Fitting a nanobody to a RelE/ParE family toxin

A surface that mixes oily and charged side chains poses a double problem: a partner must cover the first kind without stranding the second away from water. The target here, a type II toxin-antitoxin system RelE/ParE family toxin from Eubacteriales, offers such a surface across its helices, strands and loops. The binder is a nanobody. Every structure, gain, loss and neutral effect described is a computational estimate, not a measurement.

Target: MKIVYKHQAVLDIRQTQEYIAETLGNKRAAQKLVASILKAISLLEENPMMGVSMGAKFEIKTSIRFFIVAKHLVFYEISEDNMLSILRVLDGRQDYLAILFG

Starting nanobody: QVQLVESGGGLVQAGGSLRLSCAASRRLSDNTVVAWFRQAPGKEREFVAKIFWGSGSTTYGDSVKGRFTISRDKGKNTVYLQMDSLKPEDTAVYYCAALVIDLSGSDLDLPLYWGQGTQVTVSS

Modelled complex:
């Protein structure tokens, strides 16, 4: 499975990195967090179905799947030609987890 | 943008009932999850119940199962929380939240909107 990042997903990761590194003043923590996210995403190459189906969970028509890593929600979609697109990387704060997983 | 306005809070005796309303400022899409949370002074915010706007499917927190019922009226663009057999432990500010799963653009968006809350006080 070949992984492609959508533009917004790249921005999501960059914004998280910049917040931790610059606003919180912790460049090392920012680097470790981003590395954890990218490592978890790389597992999709061999395990494309490891995420939760959003369509099933929310009873809507979509092929979008998602999983959690480092308190972040990673949303992705499997397309034809052995392609997997990373759509978003969102902070799981403010009870997102209760709404999404409860 | 969606604005949520809670109402229906107040003072009620233990064992009593109260119905909360959460009115949305515009029509919600079927891809929306509306939830109630509550927060008592000095405690963490607690999940109470959620309803899928499209399907009407519901989920409840363990502390309120069997006593609270969440429902919605699509025509009034409103979500309700019927609270029966109220206990002093149910005293809290109750918040409405809406998570919109927006698939209309080229990218997924998940905006989360919060109301300002309504006070529920259950006296012994």

Numbering runs sequentially along each chain, not by an antibody scheme. Swaps are always in the nanobody, and the residues they touch are the target's. Each candidate is built on, and compared with, the working design, the best found so far.

The first candidate is Phe52→Gln, in CDR2, where the ring rests against target Lys57 and Phe58. The predicted grip tightens greatly. Gln52 still lies against Phe58 and adds a hydrogen bond to its backbone, while nanobody Ala35 and Lys50 pick up target Ile99 and Gly102. A slimmer side chain may let the surfaces settle together. This becomes the working design.

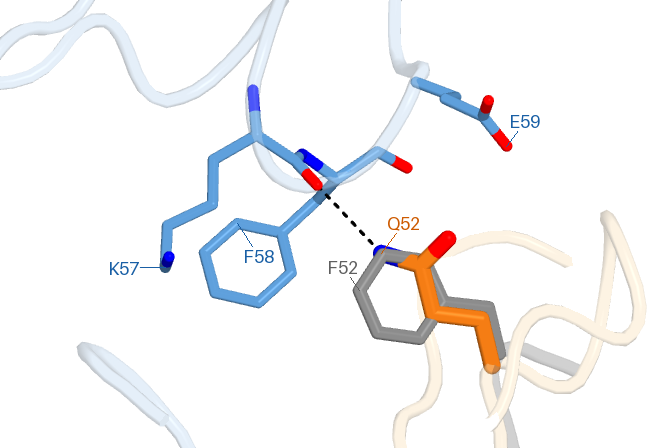
Phe52→Gln beside target Lys57, Phe58 and Glu59, with the old side chain gray, the new one orange and the target blue. Dashes in these pictures mark polar contacts in a single prediction; the text counts only contacts that most of the models share.

Next comes Gln52→Leu + Asp102→Arg + Asp107→Tyr. Gln52 holds the bond to Phe58, while in CDR3 Asp102 has no steady partner and Asp107 touches target Gln8. The modelled interaction suffers badly. No reliable bound arrangement emerges, so contacts cannot show which swap is responsible.

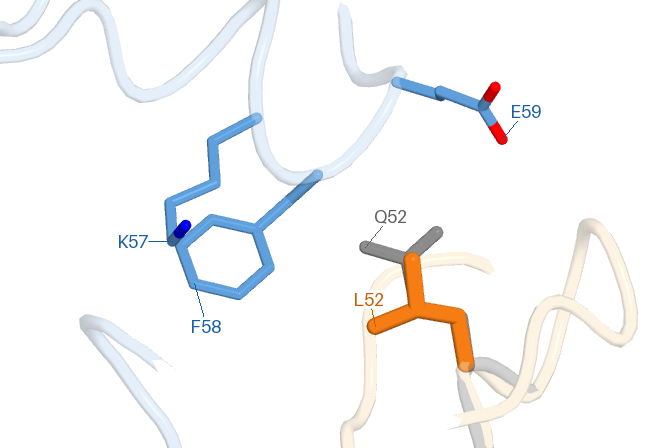
Gln52→Leu overlaid on the earlier pose, near target Lys57, Phe58 and Glu59.

Ser55→Arg + Leu99→Met + Leu110→Trp replaces a hydrogen bond to target Glu59, a leucine against Tyr96, Ile99 and Leu100, and another that touches Phe75 and bonds through its backbone to Tyr96. The interface is predicted to be far worse, and the model cannot place the nanobody with confidence. All three side chains lengthen, so crowding is plausible.

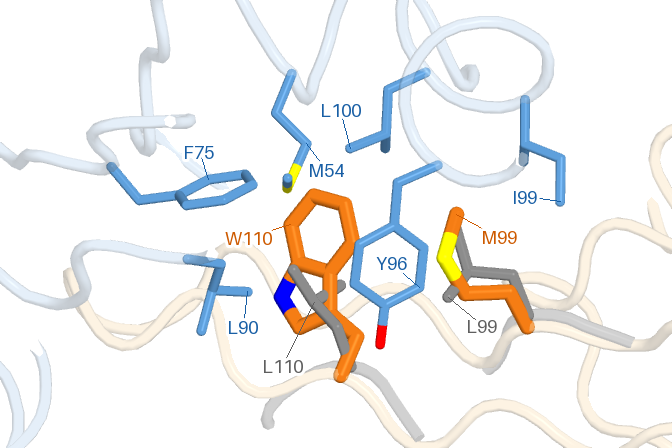
Leu110→Trp and Leu99→Met overlaid on the earlier pose, among target Phe75, Leu90, Tyr96, Ile99 and Leu100.

Leu108→Asp alters a CDR3 residue that nestles among target Ile64, Phe75 and Arg88, with a backbone hydrogen bond to Arg88. Predicted binding falls steeply, leaving no dependable complex. The nearby arginine evidently does not compensate, probably because a carboxylate must shed water to enter this largely oily pocket.

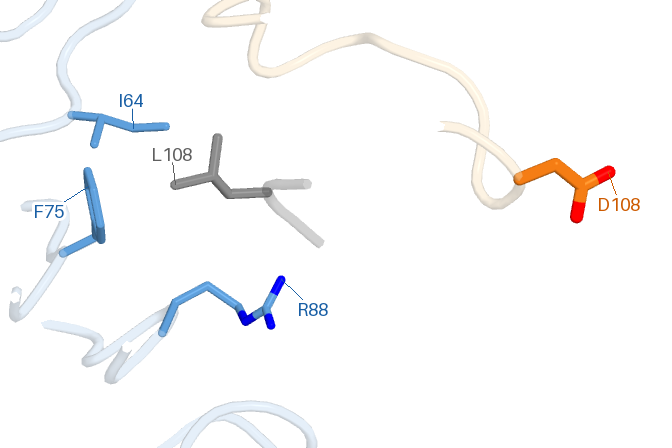
Leu108→Asp overlaid on the earlier pose, with target Ile64, Phe75 and Arg88.

Gln52→Asp + Ser57→Asp + Leu112→Ala changes the partner of target Phe58, a serine grazing Glu59 and a leucine lying on Tyr96. These swaps should make binding much weaker. The placement becomes uncertain; two new negative charges near Glu59 may be repelled, though neither is tested alone.

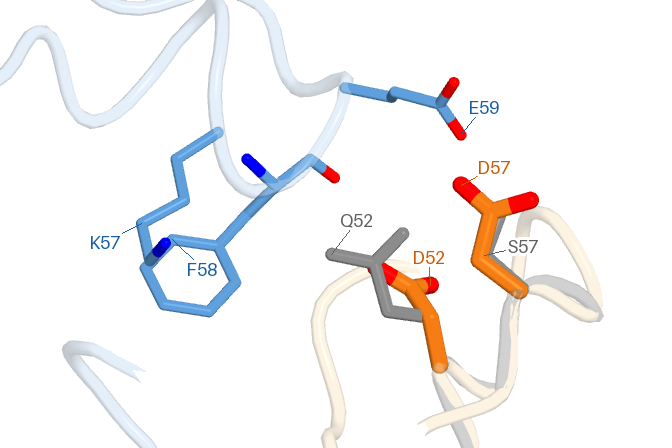
Gln52→Asp and Ser57→Asp overlaid on the earlier pose, near target Lys57, Phe58 and Glu59.

In Ala35→Val + Leu103→Pro + Ser106→Asn + Leu110→Ile, the first two old residues touch target Ile99 and Thr62. Ser106 bonds through its backbone to Lys6, and Leu110 meets Phe75 and Tyr96. The model expects greatly diminished binding and finds no convincing fit. Proline and β-branched residues restrict the backbone, which may distort the binding loops.

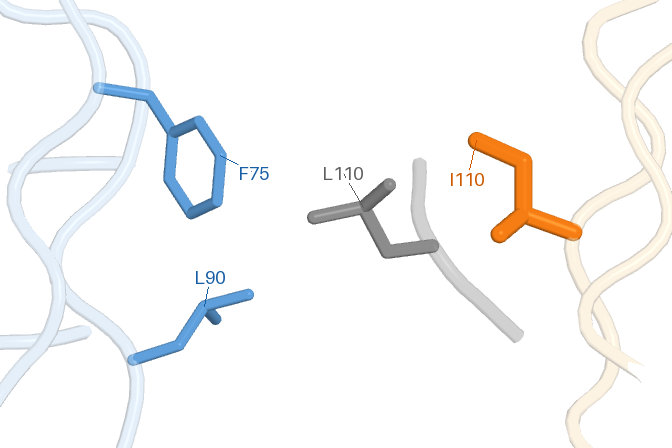
Leu110→Ile overlaid on the earlier pose, beside target Phe75 and Leu90.

Gln52→Leu + Asp102→Arg + Asp107→Tyr + Pro111→Ser repeats the second candidate, giving up the residues that meet target Phe58 and Gln8, and also replaces a CDR3 proline with no steady contact. The computed grip tightens. Leu52 lies against Phe58 and Glu59, the other three have no lasting partners, and the backbone bonds to Lys6 and Tyr96 disappear.

Contacts do not explain the gain. Only Ser111 separates this from the second candidate, so it makes the difference in this combination, perhaps by freeing CDR3 to adopt another shape. All four swaps enter the working design.

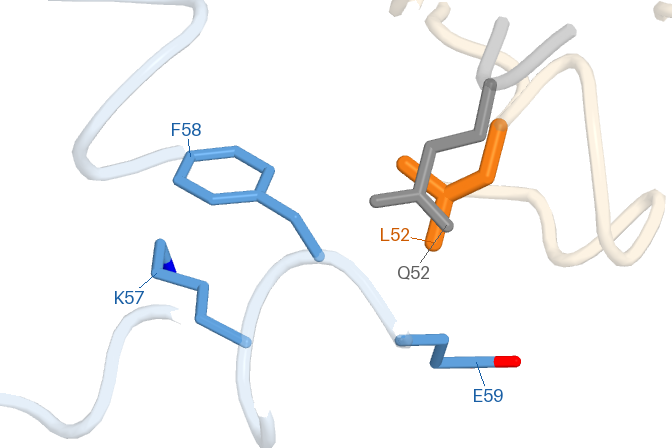
Gln52→Leu beside target Lys57, Phe58 and Glu59.

Asn31→Gly + Ser57→Leu + Leu112→Ile changes residues that touch target Ile60, hydrogen-bond to Glu59, and lean on Asp95 and Tyr96, respectively. The predicted interaction suffers heavily. Gly31 only brushes Ile60, Leu57 finds no partner, and Ile112 meets Ile99 instead. Nanobody Ile101 also leaves Ile60, so weakened contact with that target loop is a likely contributor.

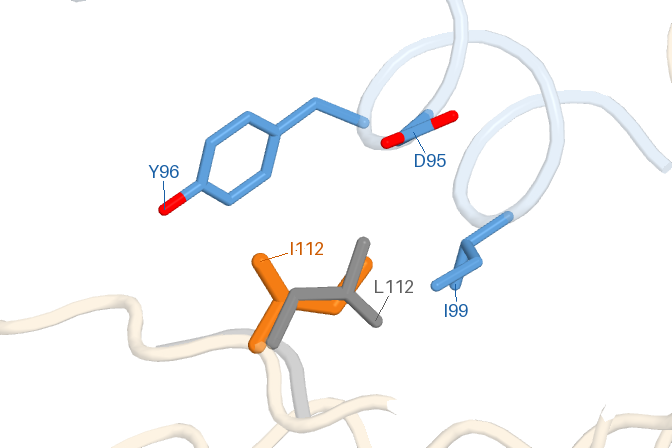
Leu112→Ile with target Asp95, Tyr96 and Ile99.

Val33→Ile enlarges a CDR1 residue seated against target Phe58 and Ile99. The computed interface is about as good as before. Ile33 keeps both partners, although nanobody Lys50 loses a bond to the backbone of target Gly102. The extra carbon seems to fit without adding anything useful, and Val33 stays.

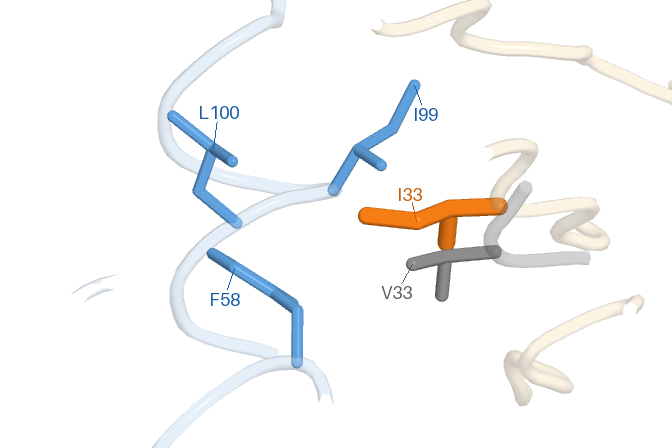
Val33→Ile with target Phe58, Ile99 and Leu100.

Leu52→Ile + Ala97→Thr + Ser106→Leu involves the leucine on target Phe58 and Glu59, an alanine without steady contact, and a serine skimming Lys6 and Leu87. Binding is predicted to drop sharply, with no trustworthy placement. Added branching and bulk may fit poorly, but the cause is unresolved.

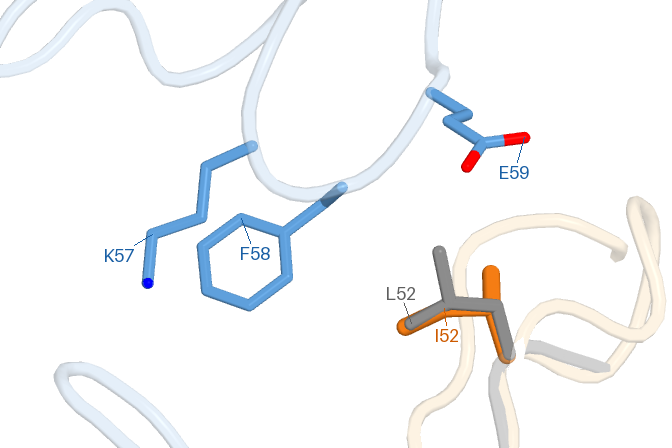
Leu52→Ile overlaid on the earlier pose, near target Lys57, Phe58 and Glu59.

Ser57→Gln + Thr59→Ile + Leu99→Met + Ile101→Met changes a hydrogen-bond partner of target Glu59 and a slight contact with Gly102. It also alters the residues covering Tyr96, Ile99 and Leu100, and Met54, Phe58 and Ile60. Binding should be far weaker, and no credible complex forms. Long, flexible methionines may suit these patches less well than compact side chains.

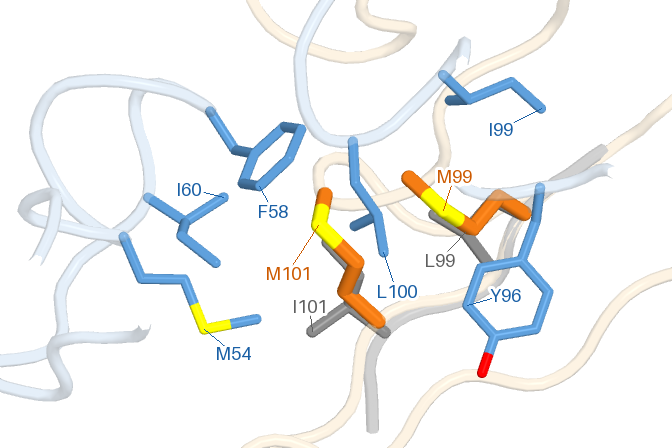
Ile101→Met and Leu99→Met overlaid on the earlier pose, among target Met54, Phe58, Ile60, Tyr96, Ile99 and Leu100.

In Ser55→Ile + Tyr107→Leu + Asp109→Asn + Leu112→Tyr, Ser55 bonds to target Glu59, Tyr107 is unengaged, Asp109 forms a salt bridge with Arg88, and Leu112 touches Asp95 and Tyr96. The model expects much poorer binding. The nanobody shifts, Ile55 touches Glu59 without bonding, Asn109 offers Arg88 only a hydrogen bond, and Tyr112 keeps just Tyr96. Weakening two polar anchors probably contributes.

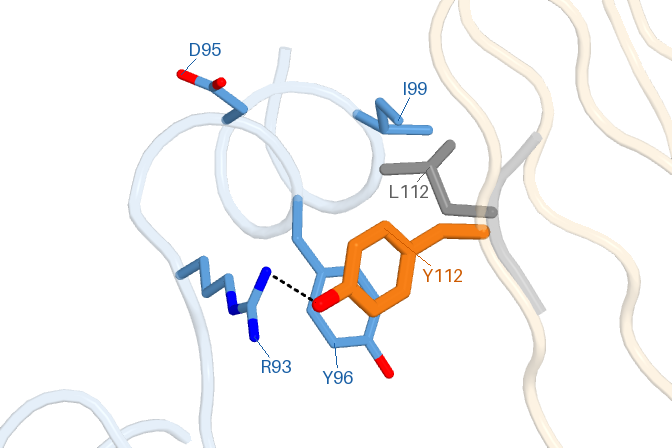
Leu112→Tyr with target Arg93, Asp95, Tyr96 and Ile99.

Leu52→Ser + Leu99→Ala + Leu112→Ser trims three leucines, which cover target Phe58 and Glu59; Tyr96, Ile99 and Leu100; and Asp95 and Tyr96. The predicted grip tightens. Ser52 hardly reaches Phe58, but Ala99 and Ser112 retain their predecessors' partners. Nanobody Val33 trades Phe58 and Ile99 for Leu100, and Lys50 bonds to that target leucine's backbone. Less bulk apparently lets the target helix seat more closely. All three swaps are carried forward.

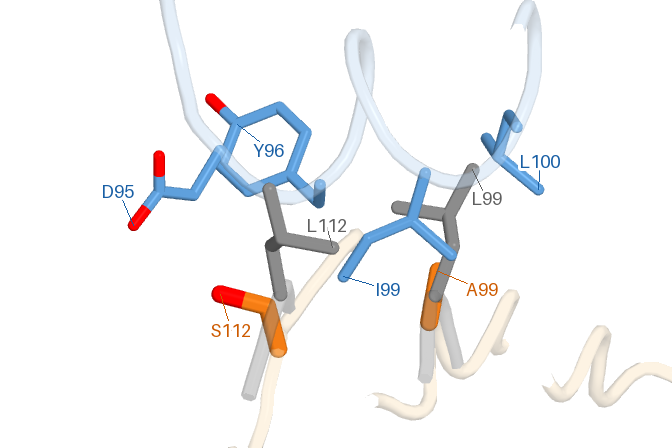
Leu99→Ala and Leu112→Ser against target Asp95, Tyr96, Ile99 and Leu100.

Ala35→Glu + Ala97→Ser + Ser106→Leu changes two alanines at target Ile99, the first only just in reach, and a serine grazing Lys6, Glu77 and Leu87. The modelled interaction suffers severely, with no well-defined complex. Charge and polarity beside oily Ile99 may be costly, although Leu106 has now appeared in two such losses.

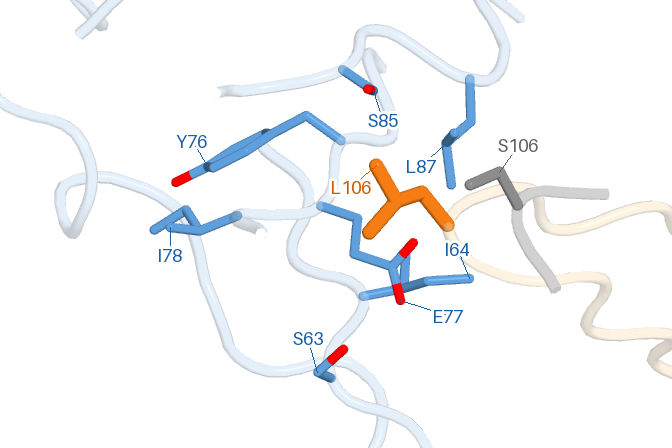
Ser106→Leu overlaid on the earlier pose, near target Ile64, Glu77 and Leu87.

Asp30→Ser + Leu108→Phe + Ser112→Tyr alters a faint contact with target Ile60, the occupant of the Ile64, Phe75 and Arg88 pocket, and the serine on Asp95 and Tyr96. The interface is likely much worse. All three keep their partners and Phe108 adds Met54, but nanobody Ser57, Ala99 and Ile101 lose target Glu59, Tyr96 and Leu100, respectively. The rings may prop the surfaces apart.

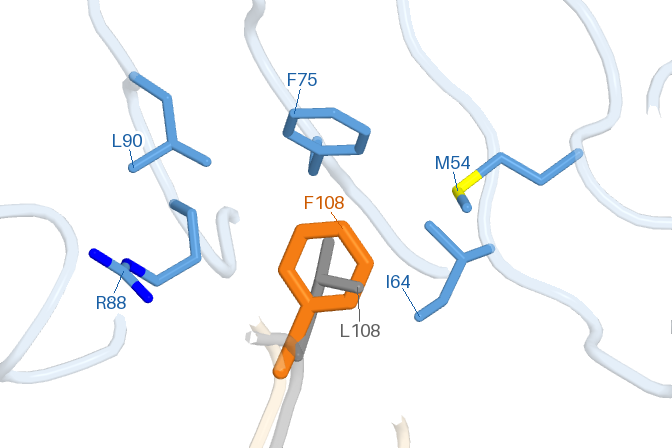
Leu108→Phe with target Met54, Ile64, Phe75, Arg88 and Leu90.

Leu108→Glu again changes the leucine held by target Ile64, Phe75 and Arg88. Predicted binding goes far down, and no reliable arrangement remains. Reaching one carbon farther than aspartate does not help, which suggests that burying a charge is the difficulty.

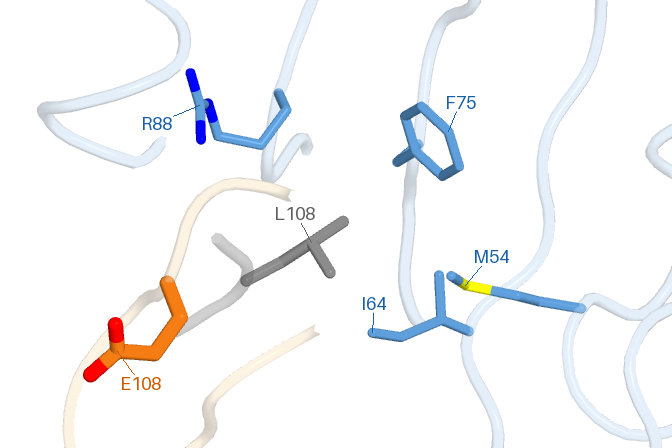
Leu108→Glu overlaid on the earlier pose, with target Met54, Ile64, Phe75 and Arg88.

Ser112→Leu restores the original residue where serine touches target Asp95 and Tyr96. This should make binding much weaker. Leu112 meets Asp95 and Ile99 instead, nanobody Ala99 loses Tyr96 and Leu100, and Val33 also loses Leu100. The single swap shows that Ser112 matters in this setting, probably because leucine obstructs the helix's closer seating.

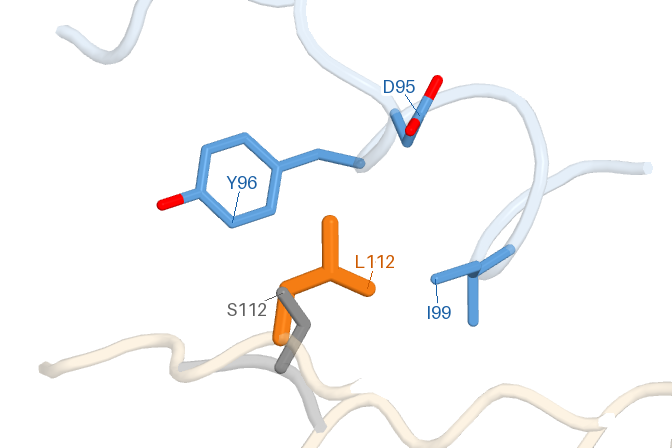
Ser112→Leu with target Asp95, Tyr96 and Ile99.

The best design is therefore the thirteenth candidate, predicted to bind far better than the start and with a confidently modelled interface. It carries Phe52→Ser + Leu99→Ala + Asp102→Arg + Asp107→Tyr + Pro111→Ser + Leu112→Ser.

Final nanobody: QVQLVESGGGLVQAGGSLRLSCAASRRLSDNTVVAWFRQAPGKEREFVAKISWGSGSTTYGDSVKGRFTISRDKGKNTVYLQMDSLKPEDTAVYYCAAAVIRLSGSYLDLSSYWGQGTQVTVSS

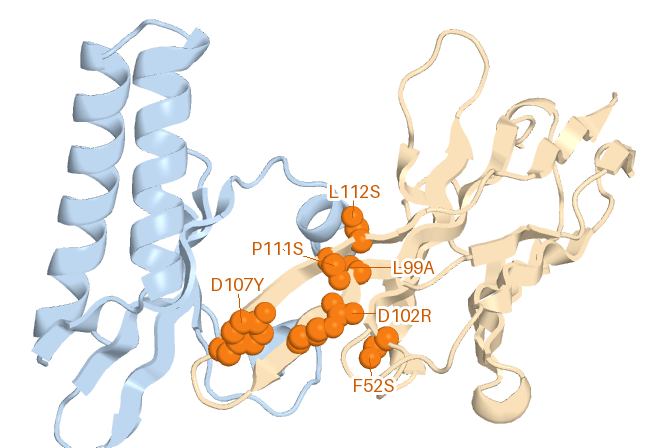
The final complex, with the target pale blue, the nanobody pale orange and side chains that differ from the start as orange spheres.

The predictions favor oily side chains in the target's hollows and room for its helix. Nanobody Leu108 fills the pocket of target Ile64, Phe75 and Arg88, while Ile101 covers Met54, Ile60 and Leu100, and Leu110 meets Leu90 and Tyr96. Facing the target helix from Asp95 to Leu100, small residues are preferred: Ala97, Ala99 and, best supported, Ser112, flanked by Val33, Phe37 and Trp114. Polar anchors complete the fit, with nanobody Arg45 pairing with target Asp95, Asp109 with Arg88, Lys50 with the Leu100 backbone, and Ser55 and Ser57 with Glu59. Nanobody position 52 does well without its ring, and serine at 111 helps in the combination tested.

The clearest things for the nanobody to avoid are an acid at 108 and renewed bulk at 112 once its neighbors are trimmed. Less certainly, since these swaps come only in groups, the predictions also disfavor acids near target Glu59, polar groups against target Ile99, and the loss of the polar anchors.